The target was a DUF7344 domain-containing protein from Haloferacales.

Target sequence: MEQQTNSVTTSTALELLKNPCRKALLQQLILVEQQPVHLDHLIGLLPDGNSPEAQAQLKTELHHIHLPKLADADVIAYNQTDETISYRSTRKIEKLIDFIDTSL

Starting nanobody binder, numbered sequentially along the chain: QVQLQESGGGLVQAGGSLRLSCATSTHTLGSRLFAWFRQAPGKEREFVAVLGWSDGFTDYANSVKNRFTISRDNAKNTVYLQMNSLKPEDTAVYYCAAFSFSRVDGYTEISDNWGQGTQVTVSS

Structure prediction before any mutation:
């Protein structure tokens, strides 16, 4: 009824989901019950989570590339100082993720 | 790898209709999204319509909603864009794109493939 509806275009949603890391992150954010959530917690939920070196590399990429892209598209709120993330409920993103996952 | 070939473009008067076709090179299309995009001279490529091959999911840009219809023919491995009530603003090169999904190392990978485009010109 008001500002909760996100207006992400299908083109933007496809571009965001095309990166495997961004898709995996969003998929976890949709499932997490308590938000905002700390970036380190989310990293621990991703498939790369067993190597400290891989986790550090992933965190660097998320911080510099992926979280800014998601925030610019208004799909997340990223507090860089606290390193916390809140998901902005985005119907188009959720529909696309569901289609992709049920097609695998 | 999916290869895509668009056809059906041309010159049409405002208010007219045109049907674009996108022939695909593969018989296995179930795990794919197909989309039409368009690009007018000097403008960014913009989304027009998308179709999920397996379940018939569709979505449209607001500018074409209720005028354009995306559809498929499974037997011909072809995706269509029916364009009705055409306006000069619809003038563009129209591109067909396919998005494929796979699981790699616990992640989902999405690959895209694009056709060469077909010109649509709507005269007033």
């Amino acid at each position: 009824m008001e500002q909760q509806t996100n207006s992400v275009t299908t083109s933007t949603a496809l571009e965001l989901l095309k990166n495997p890391c961004r898709k995996a992150l969003l998929q976890q954010l949709i499932l997490v019950e308590q938000q905002p959530v700390h970036l380190d917690h989310l990293i621990g939920l991703l498939p790369d989570g067993n190597s400290p070196e891989a986790q550090a590399q992933l965190k660097t990429e998320l911080h510099h590339i992926h979280l800014p892209k998601l925030a610019d598209a208004d799909v997340i709120a990223y507090n860089q100082t606290d390193e916390t993330i809140s998901y902005r409920s985005t119907r188009k993103i959720e529909k696309l993720i569901d289609f992709i996952d049920t097609s695998l | 790898q999916v290869q895509l070939q668009e056809s059906g473009g041309g010159l049409v008067q405002a208010g007219g209709s045109l049907r674009l076709s996108c022939a695909t090179s593969t018989h296995t299309l179930g795990s794919r999204l197909f989309a039409w995009f368009r690009q007018a001279p000097g403008k960014e490529r913009e989304f027009v319509a998308v179709l999920g091959w397996s379940d018939g999911f569709t979505d449209y840009a607001n500018s074409v909603k209720n005028r354009f219809t995306i559809s498929r023919d499974n037997a011909k491995n072809t995706v269509y864009l029916q364009m009705n009530s055409l306006k000069p603003e619809d003038t563009a090169v129209y591109y067909c794109a396919a998005f494929s999904f796979s699981r790699v190392d616990g992640y989902t990978e999405i690959s895209d493939n694009w056709g060469q485009g077909t010109q649509v010109t709507v005269s007033s």

All structures and effects on binding described here were predicted by computer, and none was measured in a laboratory.

The first design made two changes to the starting nanobody, which served as the template: R32→H in CDR1 and D59→N in CDR2. R32 had only grazed target F99, whereas D59 had formed a hydrogen bond to target T10 and a salt bridge with target K92. Predicted affinity was greatly reduced. The binder could no longer be placed on the target with confidence. Asparagine lacks the charge for a salt bridge, a plausible cause, although R32→H may have contributed.

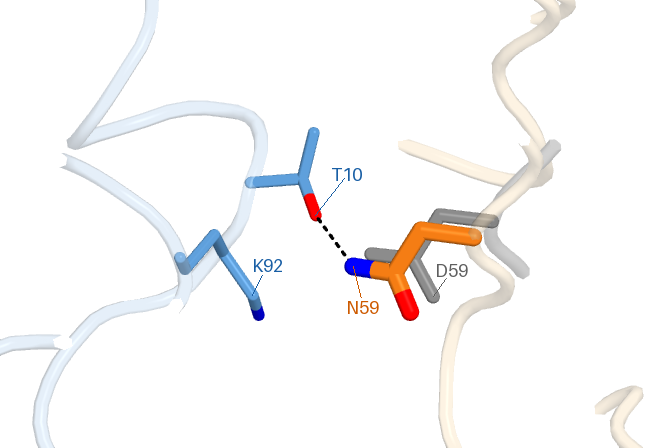
D59→N beside target T10 and K92, with the old side chain in gray, the new one in orange and target residues in blue. The close-ups each come from a single predicted structure, whose polar contacts are dashed; the text follows the consensus of the predictions, so the two can differ.

The next design combined T108→W and E109→M in CDR3. T108 had rested against target K23 and hydrogen-bonded to it, while E109 had brushed target P20. In this variant, the binder's modelled hold on the target was far weaker. No reliable complex emerged, perhaps because a hydroxyl group and a charge were removed together.

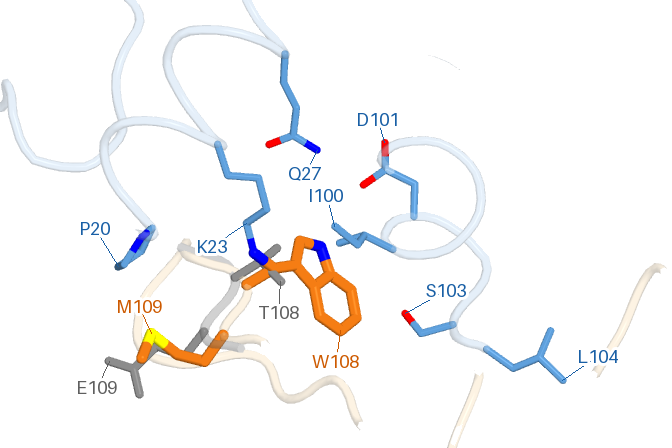
T108→W and E109→M among target residues including P20, K23 and I100.

R32→F was then paired with D112→W in CDR3. R32 had lain at the edge of target F99, and D112 had formed a salt bridge with target K18. Applied to this binder, the pair was predicted to be highly detrimental. Its placement was uncertain, and tryptophan's inability to balance the lysine's charge offered one explanation.

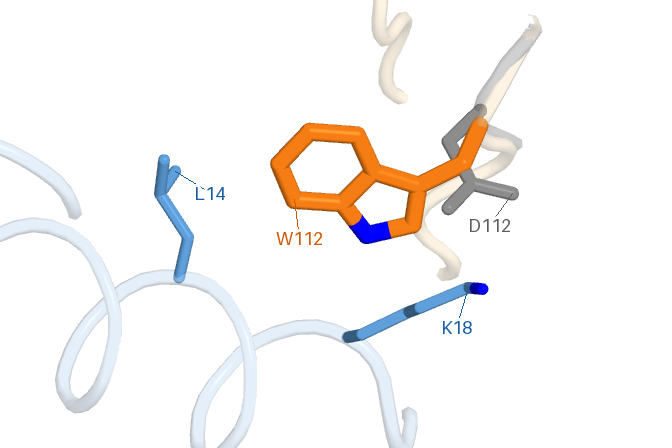
D112→W near target L14 and K18, with the variant laid onto the template's pose.

Another design introduced D105→H and T108→I in CDR3. D105 had scarcely reached target P47, and T108 had supplied the hydrogen bond to target K23. The computed effect on binding was strongly unfavorable. No dependable contacts could be read. Isoleucine is branched like threonine but has no hydroxyl, which may have mattered, though the effect of histidine was not separated.

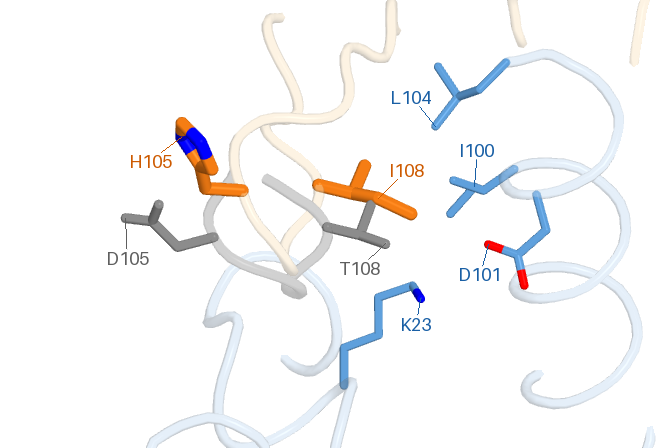
T108→I and D105→H with target K23, I100, D101 and L104.

R32→G and D112→S placed small residues where the template had skimmed target F99 and paired with target K18, respectively. Together they were a large predicted loss for binding. The model found no convincing arrangement. Both large and small replacements of D112 had now fared poorly, suggesting a need for its charge, but R32 had changed each time too.

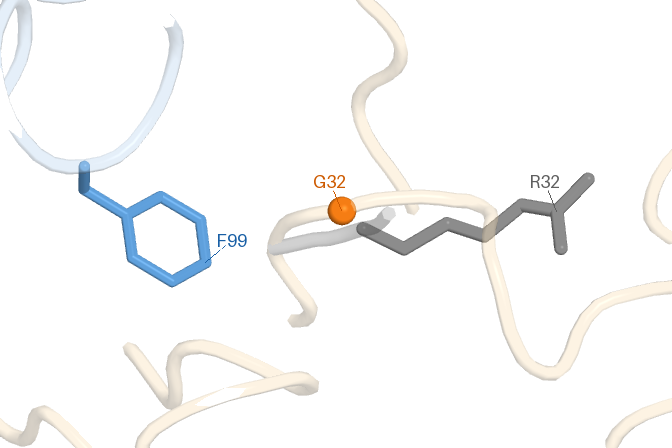
R32→G beside target F99, with the variant laid onto the template's pose.

In CDR3, S102→G and G106→E altered residues that had lightly touched target L104 and P47, respectively. Expected affinity fell sharply. G102 kept its faint contact and E106 settled against P47, but binder F101 lost contact with target S103. Moving a glycine's flexibility from one position to another may have disturbed the loop's shape.

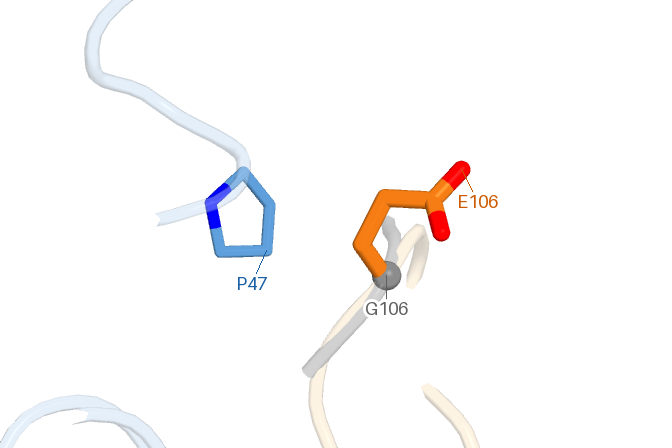
G106→E beside target P47.

T28→N changed a CDR1 residue that had made no lasting contact with the target. The variant's predicted hold was weaker. Asparagine made no lasting contact either, so the interface did not explain the result.

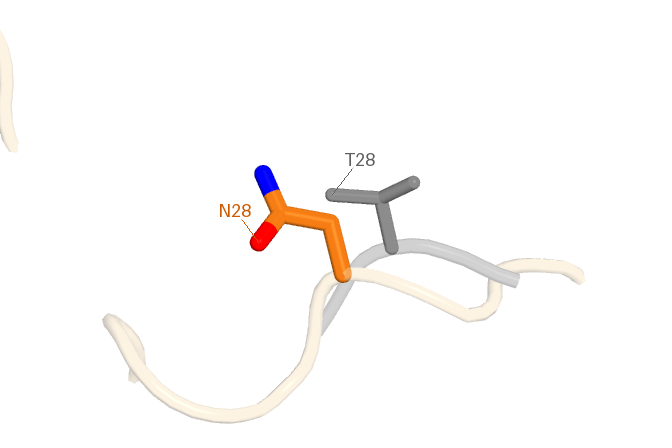
T28→N, with no target residue near enough to be drawn.

With the starting sequence still the template, D59→G removed the side chain that had engaged target T10 and K92. This change was predicted to be severely detrimental to binding. The binder had no well-defined position on the target. Because the change came alone, it pointed to the importance of those polar contacts, although added backbone flexibility could also have played a part.

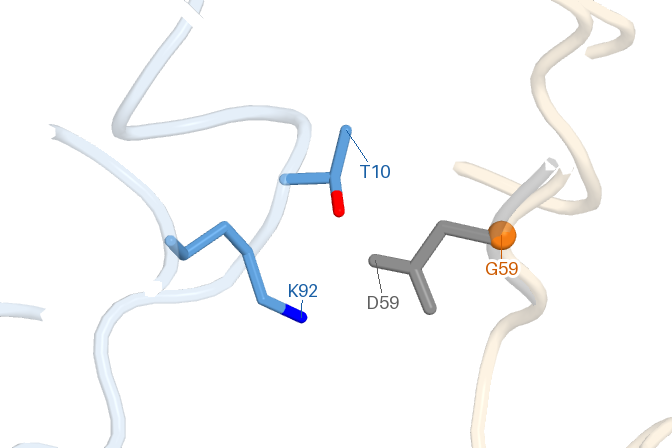
D59→G near target T10 and K92, with the variant laid onto the template's pose.

D59→F put an aromatic ring in place of the same partner of target T10 and K92. Its modelled effect was very unfavorable. The ring lay against K92, but the hydrogen bond and salt bridge were gone. Binder F101 also left target S103, and binder T108 lost its hydrogen bond to target K23. Nonpolar packing apparently could not substitute for a carboxylate here.

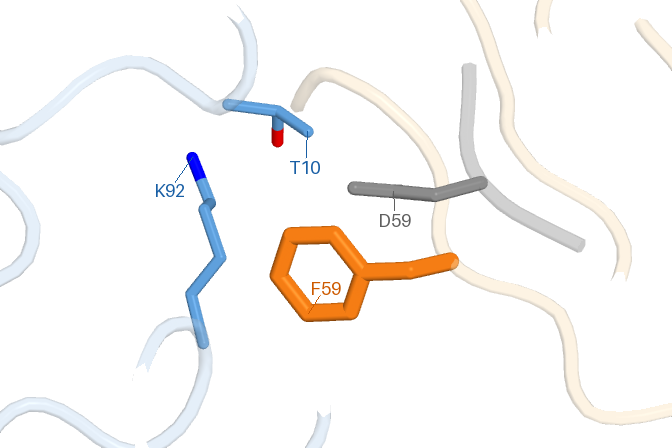
D59→F beside target T10 and K92.

T108→Y and I110→W enlarged two CDR3 residues, the first of which had contacted target K23 and the second target L17 and K18. The pair was roughly binding-neutral in the prediction and was not carried forward. Y108 hydrogen-bonded to the backbone of target L17 and lay against P20, K23 and I100, while W110 covered target L14, L17, K18 and I100. However, binder Y107 lost target P20 and A24, and binder F101 lost target S103. The gains and losses seemed to cancel.

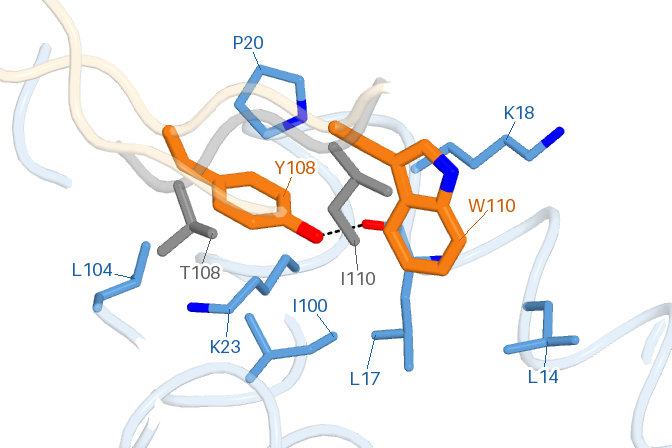
T108→Y and I110→W among target residues including L14, L17, K18, K23 and I100.

D55→R reversed the charge of a CDR2 residue that had leaned on target F99. Predicted affinity improved, and this design became the template. Arginine made no persistent target contact, so the benefit may have come from removing a carboxylate from beside a nonpolar ring.

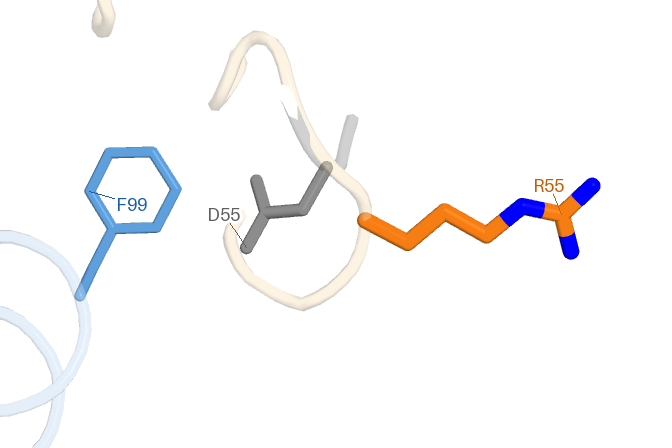
D55→R beside target F99.

On the new template, G52→K added a long, charged side chain in CDR2, where glycine had just reached target F99. The binder's computed hold was much weaker. No trustworthy complex was obtained, possibly because there was too little room for lysine.

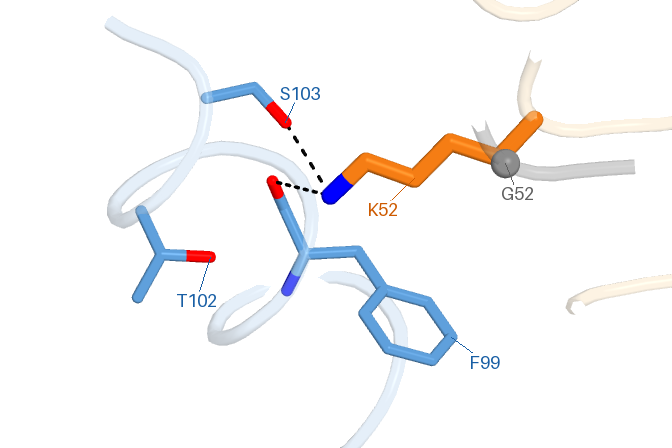
G52→K with target F99, T102 and S103.

The following design joined R55→G with Y107→W in CDR3. R55 had lacked a steady partner, while Y107 in this template had lain across target P20, C21, A24 and P47. The combination was predicted to be beneficial, and both changes entered the template. W107 kept those contacts and also reached target D48, while G55 grazed target F99. The broader ring probably suited this largely nonpolar patch, but neither change was tried alone, so the credit could not be assigned.

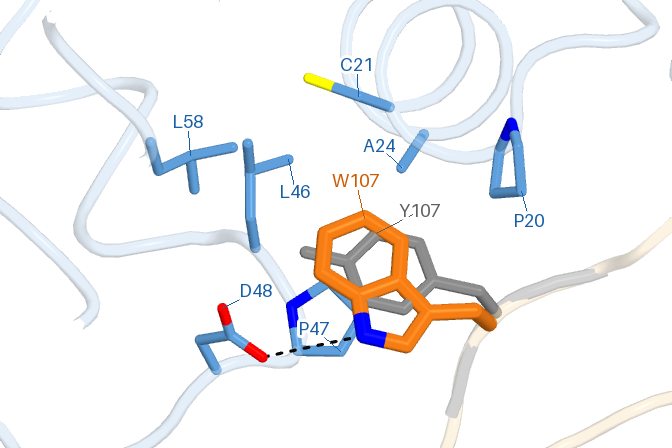
Y107→W among target residues including P20, C21, A24, P47 and D48.

I110→L exchanged the residue resting on target L17 and K18 for its isomer. The predicted effect was strongly unfavorable. Leucine held no steady target contact. Binder F99 lost target L14, binder F101 lost target F99, and binder T108 lost its hydrogen bond to target K23, while binder S31 and S54 gained contacts with target S103. Such scattered differences suggested that the altered branching had shifted the whole binder.

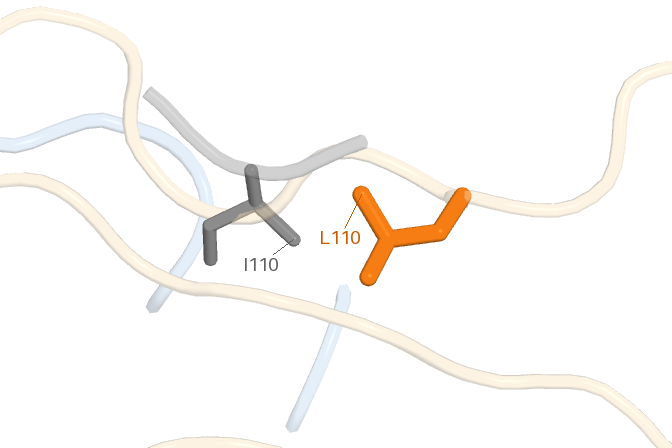
I110→L, with the template laid onto the variant's pose and no target residue near enough to be drawn.

G52→L placed a nonpolar side chain at the glycine bordering target F99. It was a large loss for modelled binding. The binder's position was left unresolved. Since lysine and leucine differ in charge yet fared alike, limited space or a backbone shape suited to glycine seemed the likely constraint.

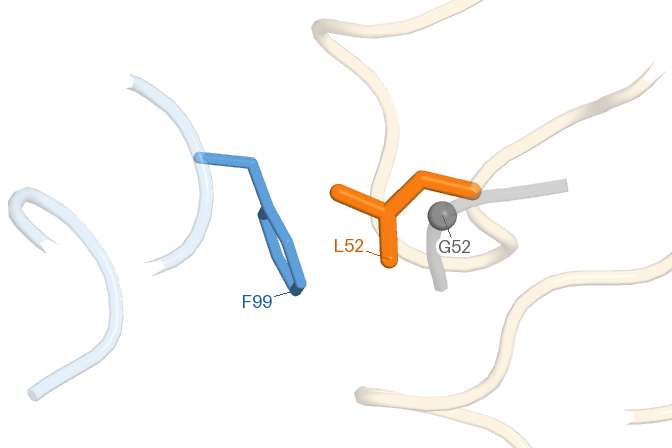
G52→L beside target F99.

G106→V added a branched side chain where glycine had brushed target P47. Predicted affinity was greatly reduced. Valine contacted target C21 and P47, and its backbone hydrogen-bonded to that of C21. Binder S31 and S54 also gained target S103, and binder F101 traded target F99 for L17. Yet binder W107 lost target A24, and binder T108 lost its hydrogen bond to target K23. As in the design containing G106→E, closer local contact may have come at the expense of the loop's overall fit.

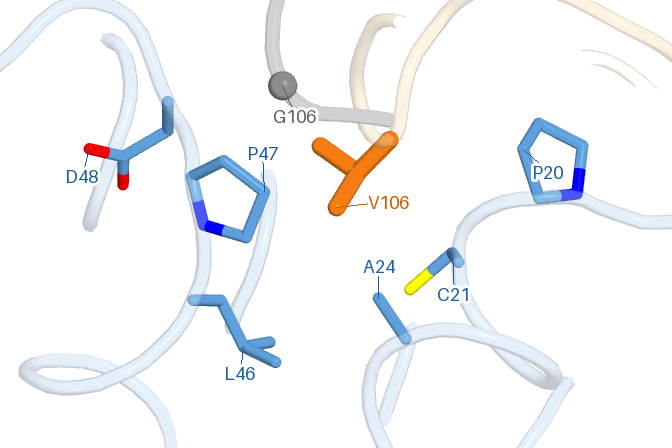
G106→V near target P20, C21, A24 and P47, with the template laid onto the variant's pose.

The best design overall carried D55→G and Y107→W relative to the starting nanobody. It was predicted to bind better than the start, with a confidently modelled interface.

Final sequence: QVQLQESGGGLVQAGGSLRLSCATSTHTLGSRLFAWFRQAPGKEREFVAVLGWSGGFTDYANSVKNRFTISRDNAKNTVYLQMNSLKPEDTAVYYCAAFSFSRVDGWTEISDNWGQGTQVTVSS

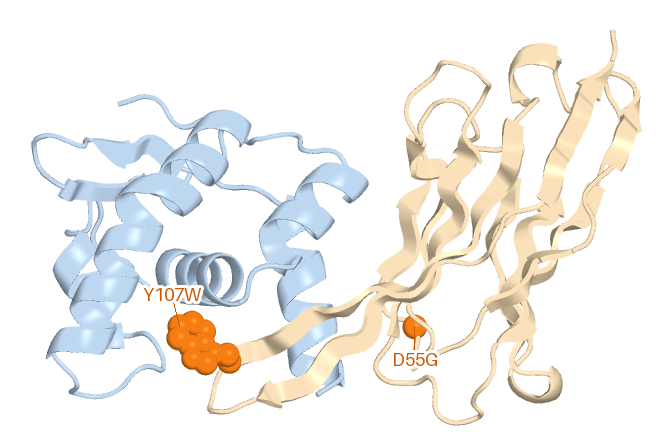
The whole final complex, with the target in pale blue, the binder in pale orange and the side chains that differ from the start as orange spheres.

For this target, the predictions favored a binder that combined nonpolar packing with well-placed polar anchors. Binder L33, F57 and F101 gathered around target F99, with F57 extending to target K92, K95 and L96, and F101 to target I100 and L104. Binder F47 met target T10, binder F99 met target L14, and binder I110 met target L17 and K18. A broad aromatic ring at binder position 107 covered the patch around target P20, A24 and P47. The favored anchors were acidic side chains at binder positions 59 and 112, facing target K92 and K18, and a hydroxyl at 108 near target K23. The evidence was firmest for D59, the only anchor changed on its own.

The predictions also favored keeping glycine at binder positions 52 and 106 and replacing aspartate at 55. They argued against removing the acidic anchors and against leucine at 110, despite its resemblance to isoleucine. Larger rings at 108 and 110 were tolerated together without predicted gain, and side chains that added local contacts while established ones were lost elsewhere brought no advantage.